An exposed run of β-strands poses a mixed chemical problem: greasy side chains lie beside charged and polar ones, and a binder has to cover the former while replacing the hydrogen bonds to water that the latter give up. The target here is a bacterial enzyme of the catechol 2,3-dioxygenase-like lactoylglutathione lyase family. Its site combines valines, a tyrosine, acidic residues and glutamines on the strands with an arginine on a nearby helix. All structures and binding outcomes below are computed predictions, with no affinity measurement behind them.

Target sequence: MDYRIEVVTLPVSDVDVSLAFYRSLGFSVDVDYHPRDGFRVVQVTPPGSACSIQFGEGLTDAAPGSARTNYLVVDDLEAAHRELVANGIKIGDIQHKEPIDTWAGELVPGLDPERRPHASMAELSDPDGNTWTLQEINNR

The starting binder, an 89-residue minibinder: GAEELLRRLRRHAATDADFERFARKFRRLYRRYPEYRPLFENFLRTLVRSLEEDGSGKKLTFEELDGALRRYRLFMRRYHGANDPAMFQ

In silico complex, binder last:
């Protein structure tokens, strides 16, 4: 049986603040449904992703900001990083793993010189402290 | 109403042909399912406000507009029991 992750929930505090943040990453807004106090669903989709992210009111008991160490992947990390900085997003410096295949390896400043898949990354946090590792996979 | 929201959406479509193709599909669903019109209006309102607030001047193809509609219709199925397979044709 094949499975697909369709929607994941991020725990947030201020839904409008979170929505503005994910829009600034270029995510499309699919849903903003607020039929009554205490219940709101916002769904956003990263460009090119089959999986969407949702957040809101009354969706989860998880503490705001507790969804840490999730991954977003891009073809061109340097271009993505520039766009995010230009949009005022706080994003960490680009780093790469060296050696790439060791768990004990260290993060070294800058892009991987060979632009190997999964070698280069930058960390970003949303307003509640949910974290994403933005990682380069296909530079072409 | 829905027609005013469609008029605003037109400004954000990549071409008139993209918009007209999307609008025909949307109007068909809107007319066929009167019990879900508030949700279809919420969809259009959400999409239009997002595009207007974005300010980037981005224009959407039919595929992007249709993808947005498809994601909203799947949301309708998950939360409101809108299970009629014809809604996804």
């Amino acid at each position: 049986m094949d499975y697909r992750i369709e929607v994941v929930t991020l725990p947030v505090s201020d839904v409008d603040v979170s929505l503005a943040f994910y829009r600034s990453l270029g995510f499309s807004v699919d849903v903003d449904y607020h039929p009554r106090d205490g219940f709101r669903v916002v769904q956003v989709t990263p460009p090119g992703s089959a999986c969407s992210i949702q957040f809101g009111e009354g969706l989860t008991d998880a503490a705001p900001g507790s969804a840490r160490t999730n991954y977003l992947v891009v073809d061109d990390l340097e271009a993505a990083h520039r766009e995010l900085v230009a949009n005022g997003i706080k994003i960490g410096d680009i780093q790469h793993k060296e050696p790439i295949d060791t768990w004990a390896g260290e993060l070294v400043p800058g892009l991987d010189p060979e632009r190997r898949p999964h070698a280069s990354m930058a960390e970003l946090s949303d307003p509640d402290g949910n974290t994403w590792t933005l990682q380069e996979i296909n530079n072409r | 109403g829905a027609e005013e929201l469609l008029r605003r959406l037109r400004r954000h479509a990549a071409t008139d042909a993209d918009f007209e193709r999307f609008a025909r599909k949307f109007r068909r669903l809107y007319r066929r399912y009167p019990e879900y019109r508030p949700l279809f209006e919420n969809f259009l309102r959400t999409l239009v406000r997002s595009l207007e607030e974005d300010g980037s001047g981005k224009k959407l193809t039919f595929e992007e507009l249709d993808g947005a509609l498809r994601r909203y219709r799947l949301f309708m199925r998950r939360y409101h029991g809108a299970n009629d397979p014809a809604m996804f044709q």

The binder meets the site with helices 3 and 4. Helix 3, from L39 to E53, runs past the target's Y33, D32, V31 and V29 to reach R23. Helix 4 presents R71, Y72, F75, R78, Y79 and H80 to the strands and adjoining loops. Each design makes one or more replacements in the binder and is compared with the reference, the most favorable design up to that point. The starting binder is the first reference.

Design 1, T46→I/F75→Y, gives a predicted loss and is dropped. On helix 3, threonine lies against the target's V31 and D32, whereas isoleucine meets V29 and D32. On helix 4, tyrosine keeps the phenylalanine's contacts with target V31, Y33 and V41, but brings a hydroxyl to this largely nonpolar patch. The pair does not reveal which replacement is responsible.

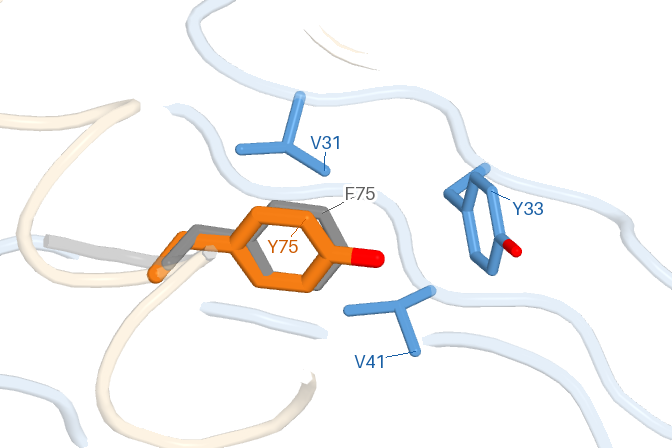
F75→Y beside the target's V31, Y33 and V41, with the old side chain in gray, the new one in orange and target residues in blue. Throughout, dashed lines are the polar contacts of just the one model drawn; a bond that most other predictions lack is treated as absent in the text.

Design 2 carries R78→I, and the result is a predicted loss. The arginine on helix 4 forms a salt bridge with target E6 and a hydrogen bond with Q43. Isoleucine can make neither and rests on V7 instead. Some contacts appear elsewhere, but the binder's E53 also loses its salt bridge to target R23. The new nonpolar contact seems a poor trade, and R78 stays.

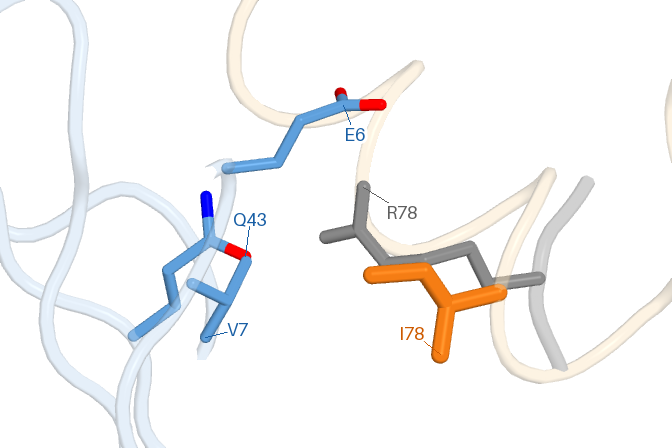
R78→I with the target's E6, V7 and Q43.

A predicted loss follows from N42→S in design 3. The asparagine on helix 3 hydrogen-bonds to the backbone of target D32, while serine hardly reaches that residue. Serine can form hydrogen bonds too, so its shorter reach is the likely trouble. The reference is unchanged.

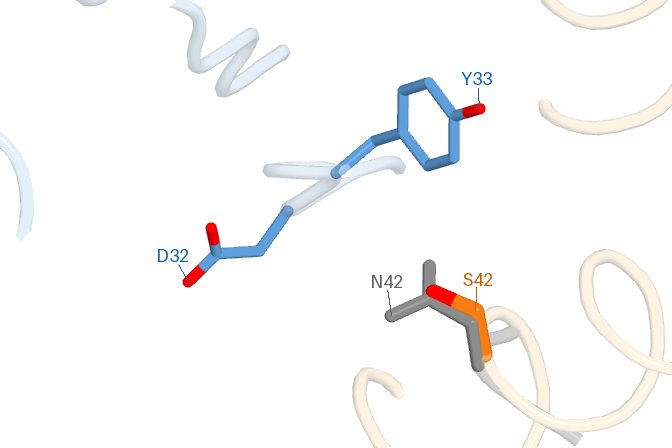
N42→S near the target's D32 and Y33.

Design 4 makes the replacement H80→F, for a predicted gain. The histidine on helix 4 both touches target Y33 and hydrogen-bonds to it. Phenylalanine keeps only the packing, and the binder's R78 picks up a contact with target V7. A less polar ring, cheaper to remove from water, may be worth more here than the hydrogen bond. This design becomes the reference.

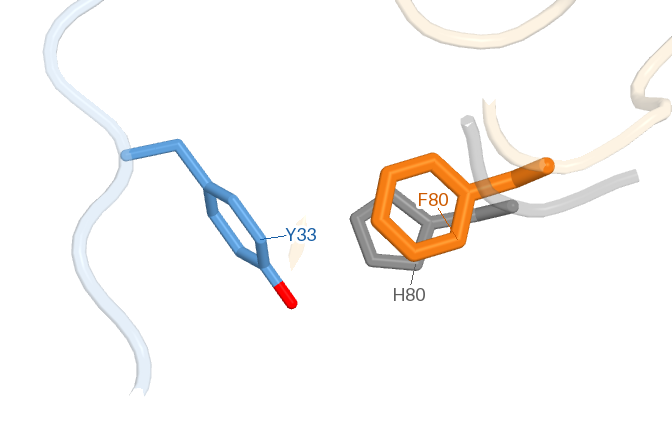
H80→F next to the target's Y33.

With S50→T, design 5 leaves predicted binding essentially unchanged. Both versions of this helix 3 residue make a backbone hydrogen bond with target R23 and lie against V29. The added methyl group is accommodated but finds no new partner, and the reference keeps serine.

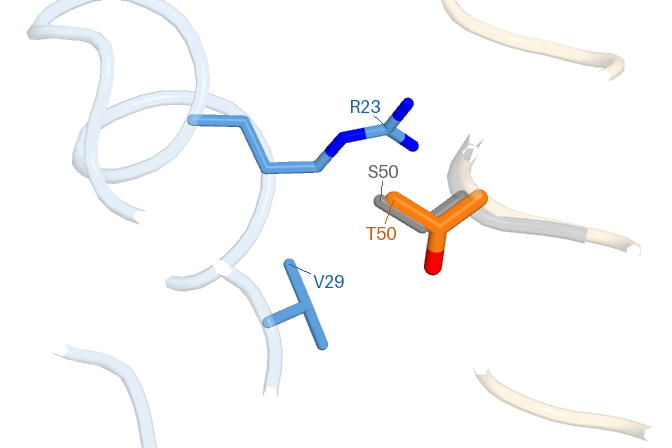
S50→T with the target's R23 and V29.

Design 6 combines L39→M/N42→Y and suffers a large predicted loss. On helix 3, methionine touches target Y33 just as leucine does. The new tyrosine retains the hydrogen bond to the D32 backbone, adds one to H34, and leans on D32 and Y33, while the binder's R78 leaves target V7. These contacts do not explain so large a drop. Strain from the bulky ring is possible, but neither replacement is isolated, and both are discarded.

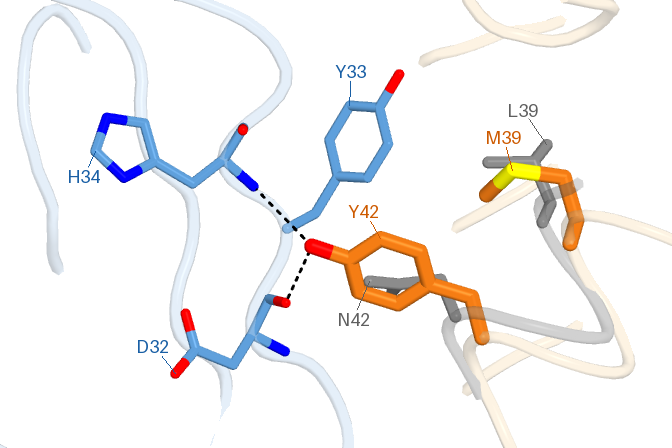
L39→M/N42→Y with the target's D32, Y33 and H34.

E53→D/R71→V, in design 7, produces a predicted loss. Aspartate keeps the negative charge on helix 3 but appears too short to maintain the salt bridge with target R23. On helix 4, valine still touches target D30 but gives up the arginine's salt bridge to it, along with a hydrogen bond to S28 and contact with T45. Either missing ion pair could matter, and neither replacement is kept.

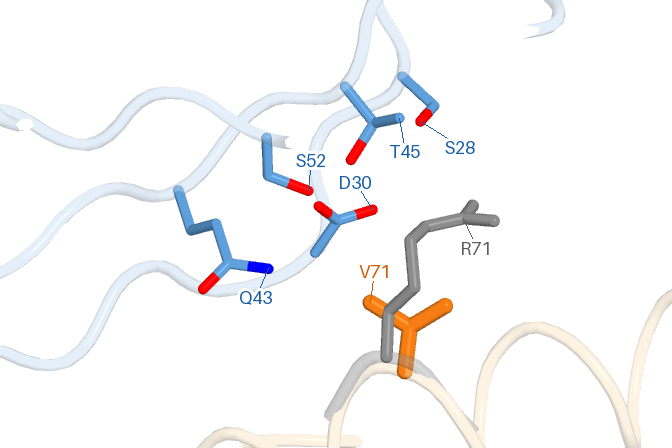
R71→V with the target's S28, D30, Q43, T45 and S52.

For design 8, S50→G/Y79→K, the outcome is a predicted loss. Glycine preserves the backbone hydrogen bond with target R23, but has no side chain to set against V29 and tends to loosen helices. Y79 on helix 4 hydrogen-bonds to target Q54 in the reference, whereas lysine finds no lasting partner. The cost cannot be divided between the two, and the reference stands.

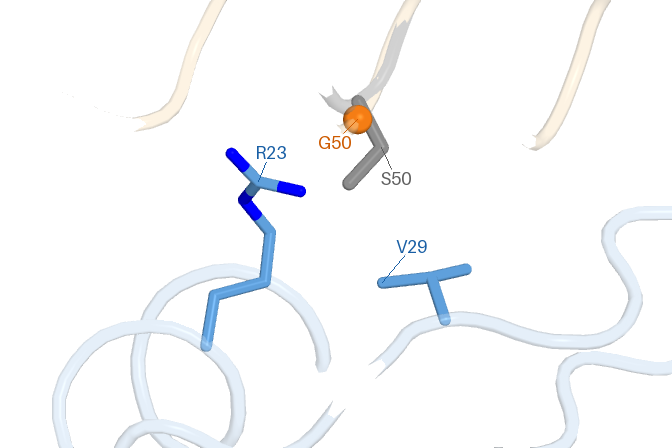
S50→G with the target's R23 and V29.

Design 9 introduces A68→I and shows a predicted gain. The alanine on helix 4 makes no consistent contact with the target, while isoleucine reaches S28 and D30. Even polar residues have carbon atoms to pack against, and the larger side chain probably covers surface that alanine leaves open. The reference now carries I68 and F80.

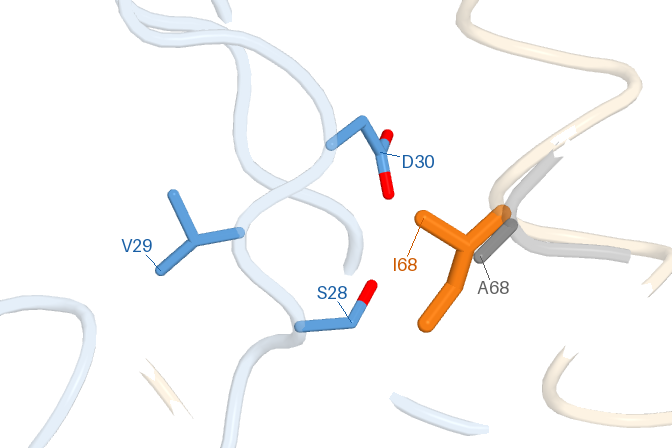
A68→I with the target's S28, V29 and D30.

F75→Y on its own, design 10, brings a large predicted loss. The ring still meets target V31 and Y33 but no longer V41, and the binder's Y79 loses its hydrogen bond to target Q54. A hydroxyl with no evident partner may push the ring out of position. It could also have contributed to the predicted loss in design 1, although V41 contact survives there. F75 is retained.

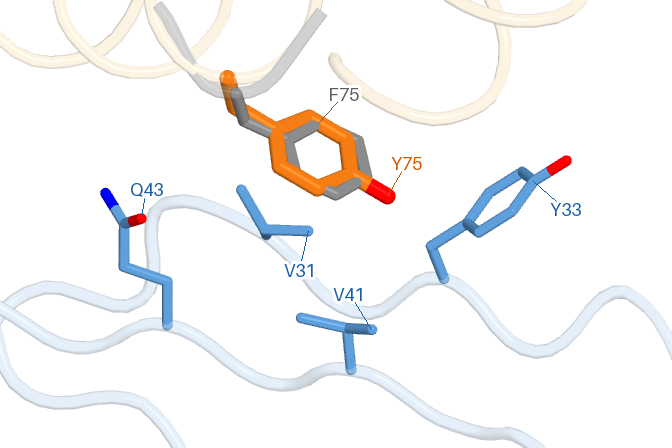
F75→Y among the target's V31, Y33, V41 and Q43.

Design 11 has R71→Q and returns a predicted loss. In the reference, arginine forms a salt bridge with target D30, hydrogen-bonds to S28 and T45, and lies along D30 and T45. Glutamine stays against D30 and bonds to Q43 and S52 instead. Neutral hydrogen bonds apparently do not make up for the charged network, so arginine remains.

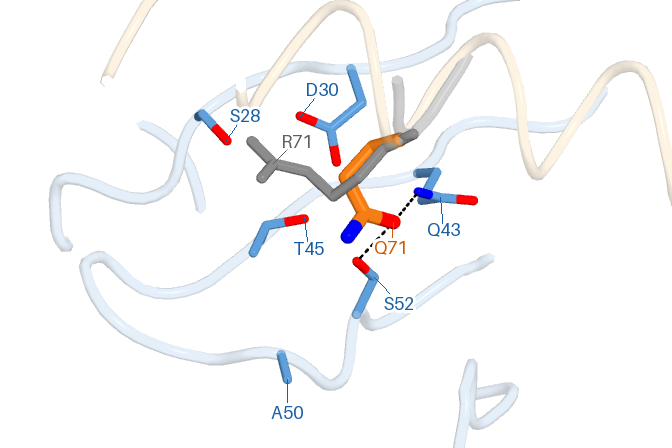
R71→Q with the target's S28, D30, Q43, T45, A50 and S52.

Neither a predicted gain nor a loss comes from F62→Y in design 12. This helix 4 position has no persistent target contact with either ring, so the hydroxyl presumably has little to disturb at the interface. The reference keeps phenylalanine.

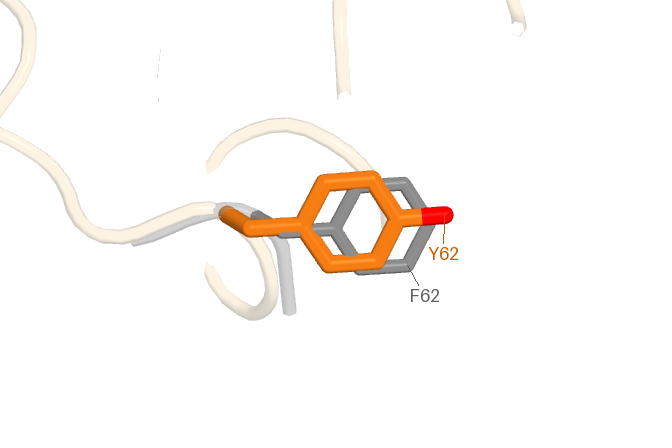
F62→Y, with no target residue near enough to be drawn.

In design 13, R71→S leads to a predicted loss. Serine touches target D30 and hydrogen-bonds to D30 and Q43, but the salt bridge and the links to S28 and T45 are gone. Valine, glutamine and serine all lack arginine's charge and reach, which suggests that these are what the position needs. The replacement is set aside.

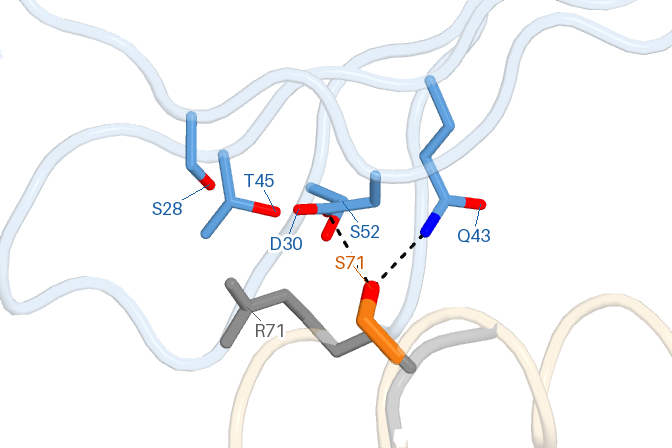
R71→S with the target's S28, D30, Q43, T45 and S52.

Design 14, L74→Y, is predicted to bind about as well as the reference. Leucine on helix 4 only grazes target E6, and tyrosine does the same despite its size and hydroxyl. The position seems to lie at the rim of the interface, and leucine stays.

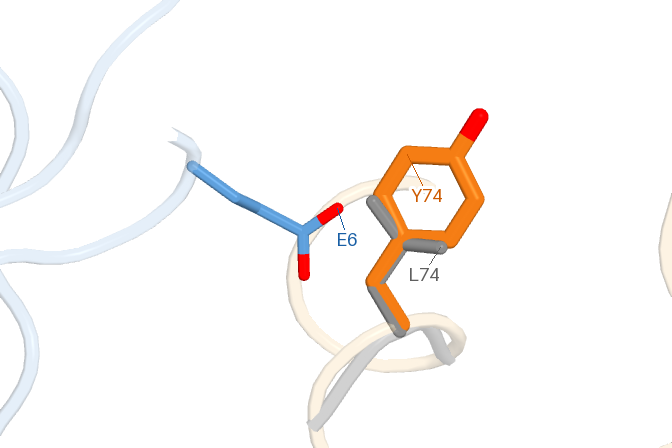
L74→Y near the target's E6.

The replacement F43→N gives design 15 a predicted loss. Both residues make only glancing contact with target D30, so direct contacts explain little. However, the binder's T46 loses a hydrogen bond that it makes to the target's D32 backbone in the reference. Phenylalanine may support helix 3 in a way that small, polar asparagine cannot, and it is kept.

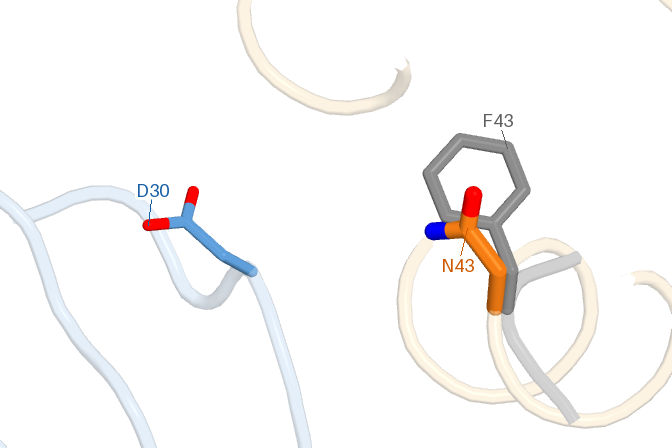
F43→N near the target's D30.

Design 16 makes the replacement F43→L, with no appreciable predicted change. Leucine is just as marginal a neighbor of target D30, but this time the binder's T46 keeps its hydrogen bond. Together with design 15, this suggests that position 43 needs hydrophobic bulk, aromatic or not. The reference remains as it is.

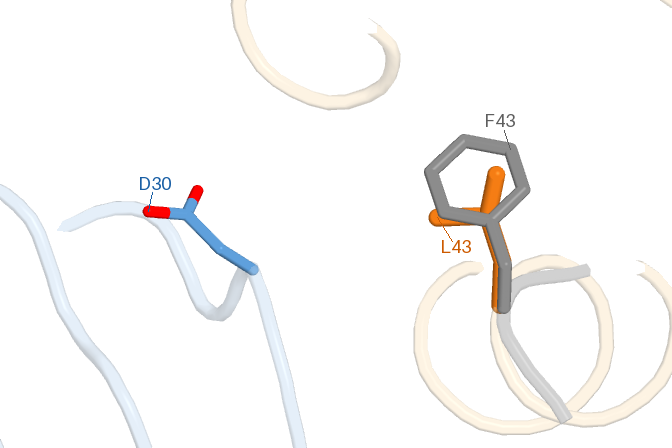
F43→L near the target's D30.

Design 17 pairs S50→T/R73→L and yields a predicted gain. In this reference, serine only touches target V29, and threonine keeps that contact while restoring the backbone hydrogen bond with R23. Position 73 on helix 4 stays clear of the target as either residue. Elsewhere, the binder's R49 gains a salt bridge with target D32, and its T46 leaves target V31. S50→T alone is neutral on an earlier reference and R73→L is never isolated, so the credit belongs to the pair. Both enter the reference.

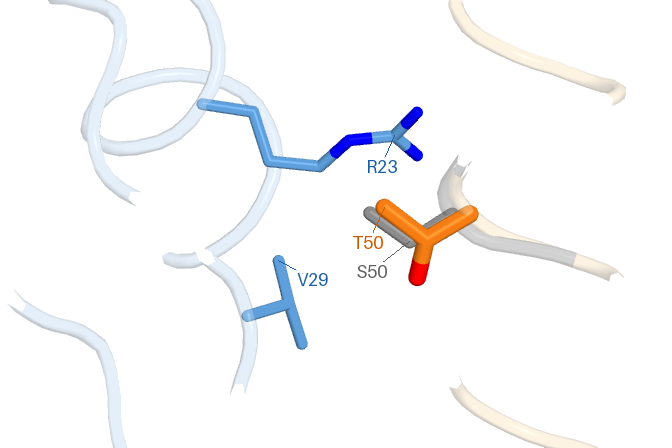
S50→T with the target's R23 and V29.

A predicted loss accompanies F75→M in design 18. Methionine is nonpolar, yet it touches only target V31, where phenylalanine spans V31, Y33 and V41. The salt bridge from the binder's R49 to target D32 also disappears. Considered alongside the tyrosine designs, this points to a patch that suits a broad ring with no polar tip. F75 stays.

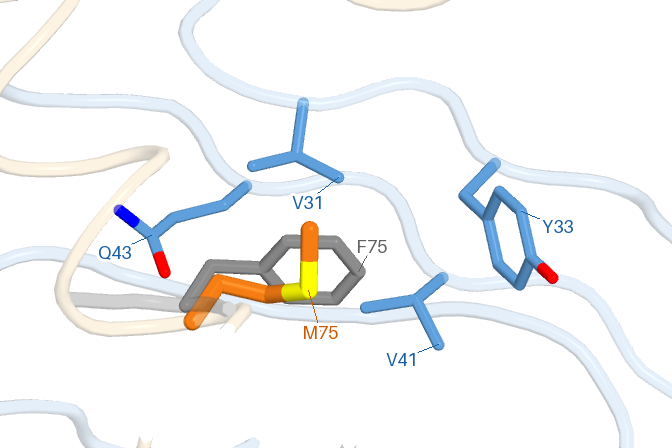
F75→M among the target's V31, Y33, V41 and Q43.

Design 19, with R49→K, comes out level with the reference in predicted binding. Arginine on helix 3 forms a salt bridge with target D32, while lysine settles on no target residue. That ion pair therefore seems to add little, at least when the positive charge is preserved. The reference keeps arginine.

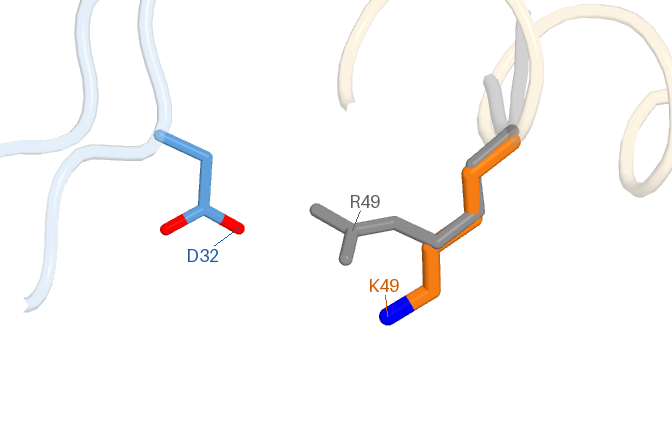
R49→K near the target's D32.

The best design overall is design 17, which carries S50→T/A68→I/R73→L/H80→F. It shows a large predicted gain over the starting binder, and its interface is modelled with confidence. The I68 contacts seen in design 9 are not among its steady ones, so the explanation for that replacement remains tentative.

Final sequence: GAEELLRRLRRHAATDADFERFARKFRRLYRRYPEYRPLFENFLRTLVRTLEEDGSGKKLTFEELDGILRRYLLFMRRYFGANDPAMFQ

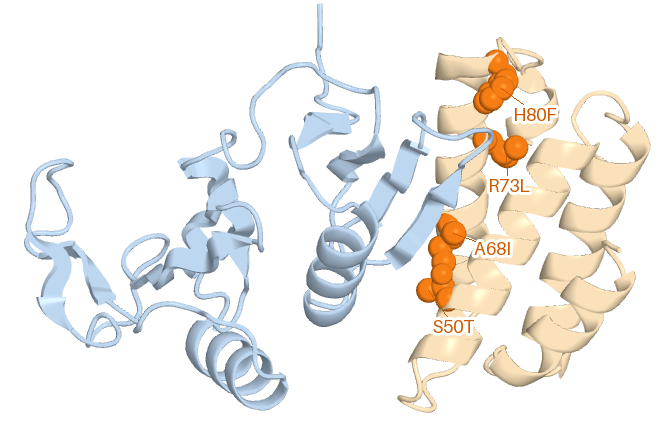
The whole final complex, with the target in pale blue, the binder in pale orange and the side chains that differ from the start as orange spheres.

The predictions favor a binder with a nonpolar aromatic center and long charged side chains around it. On helix 4, they favor phenylalanine at 75 over the target's V31, Y33 and V41, phenylalanine at 80 against Y33, and isoleucine over alanine at 68. Arginine is preferred at both 71 and 78, facing target D30 and E6 respectively. On helix 3, they favor asparagine at 42 to reach the target's D32 backbone, a sizeable hydrophobic residue at 43, and serine or threonine at 50 beside target V29. The binder's L39, T46, E53, Y72 and Y79 complete the interface, though none is tested alone.

Binder positions 49, 62 and 74 tolerate the replacements tried. The predictions disfavor tyrosine or methionine at 75, shorter neutral side chains in place of R71 or R78, serine at 42 and a small polar residue at 43. Extra hydrogen bonds alone are no guarantee of a predicted gain at this site.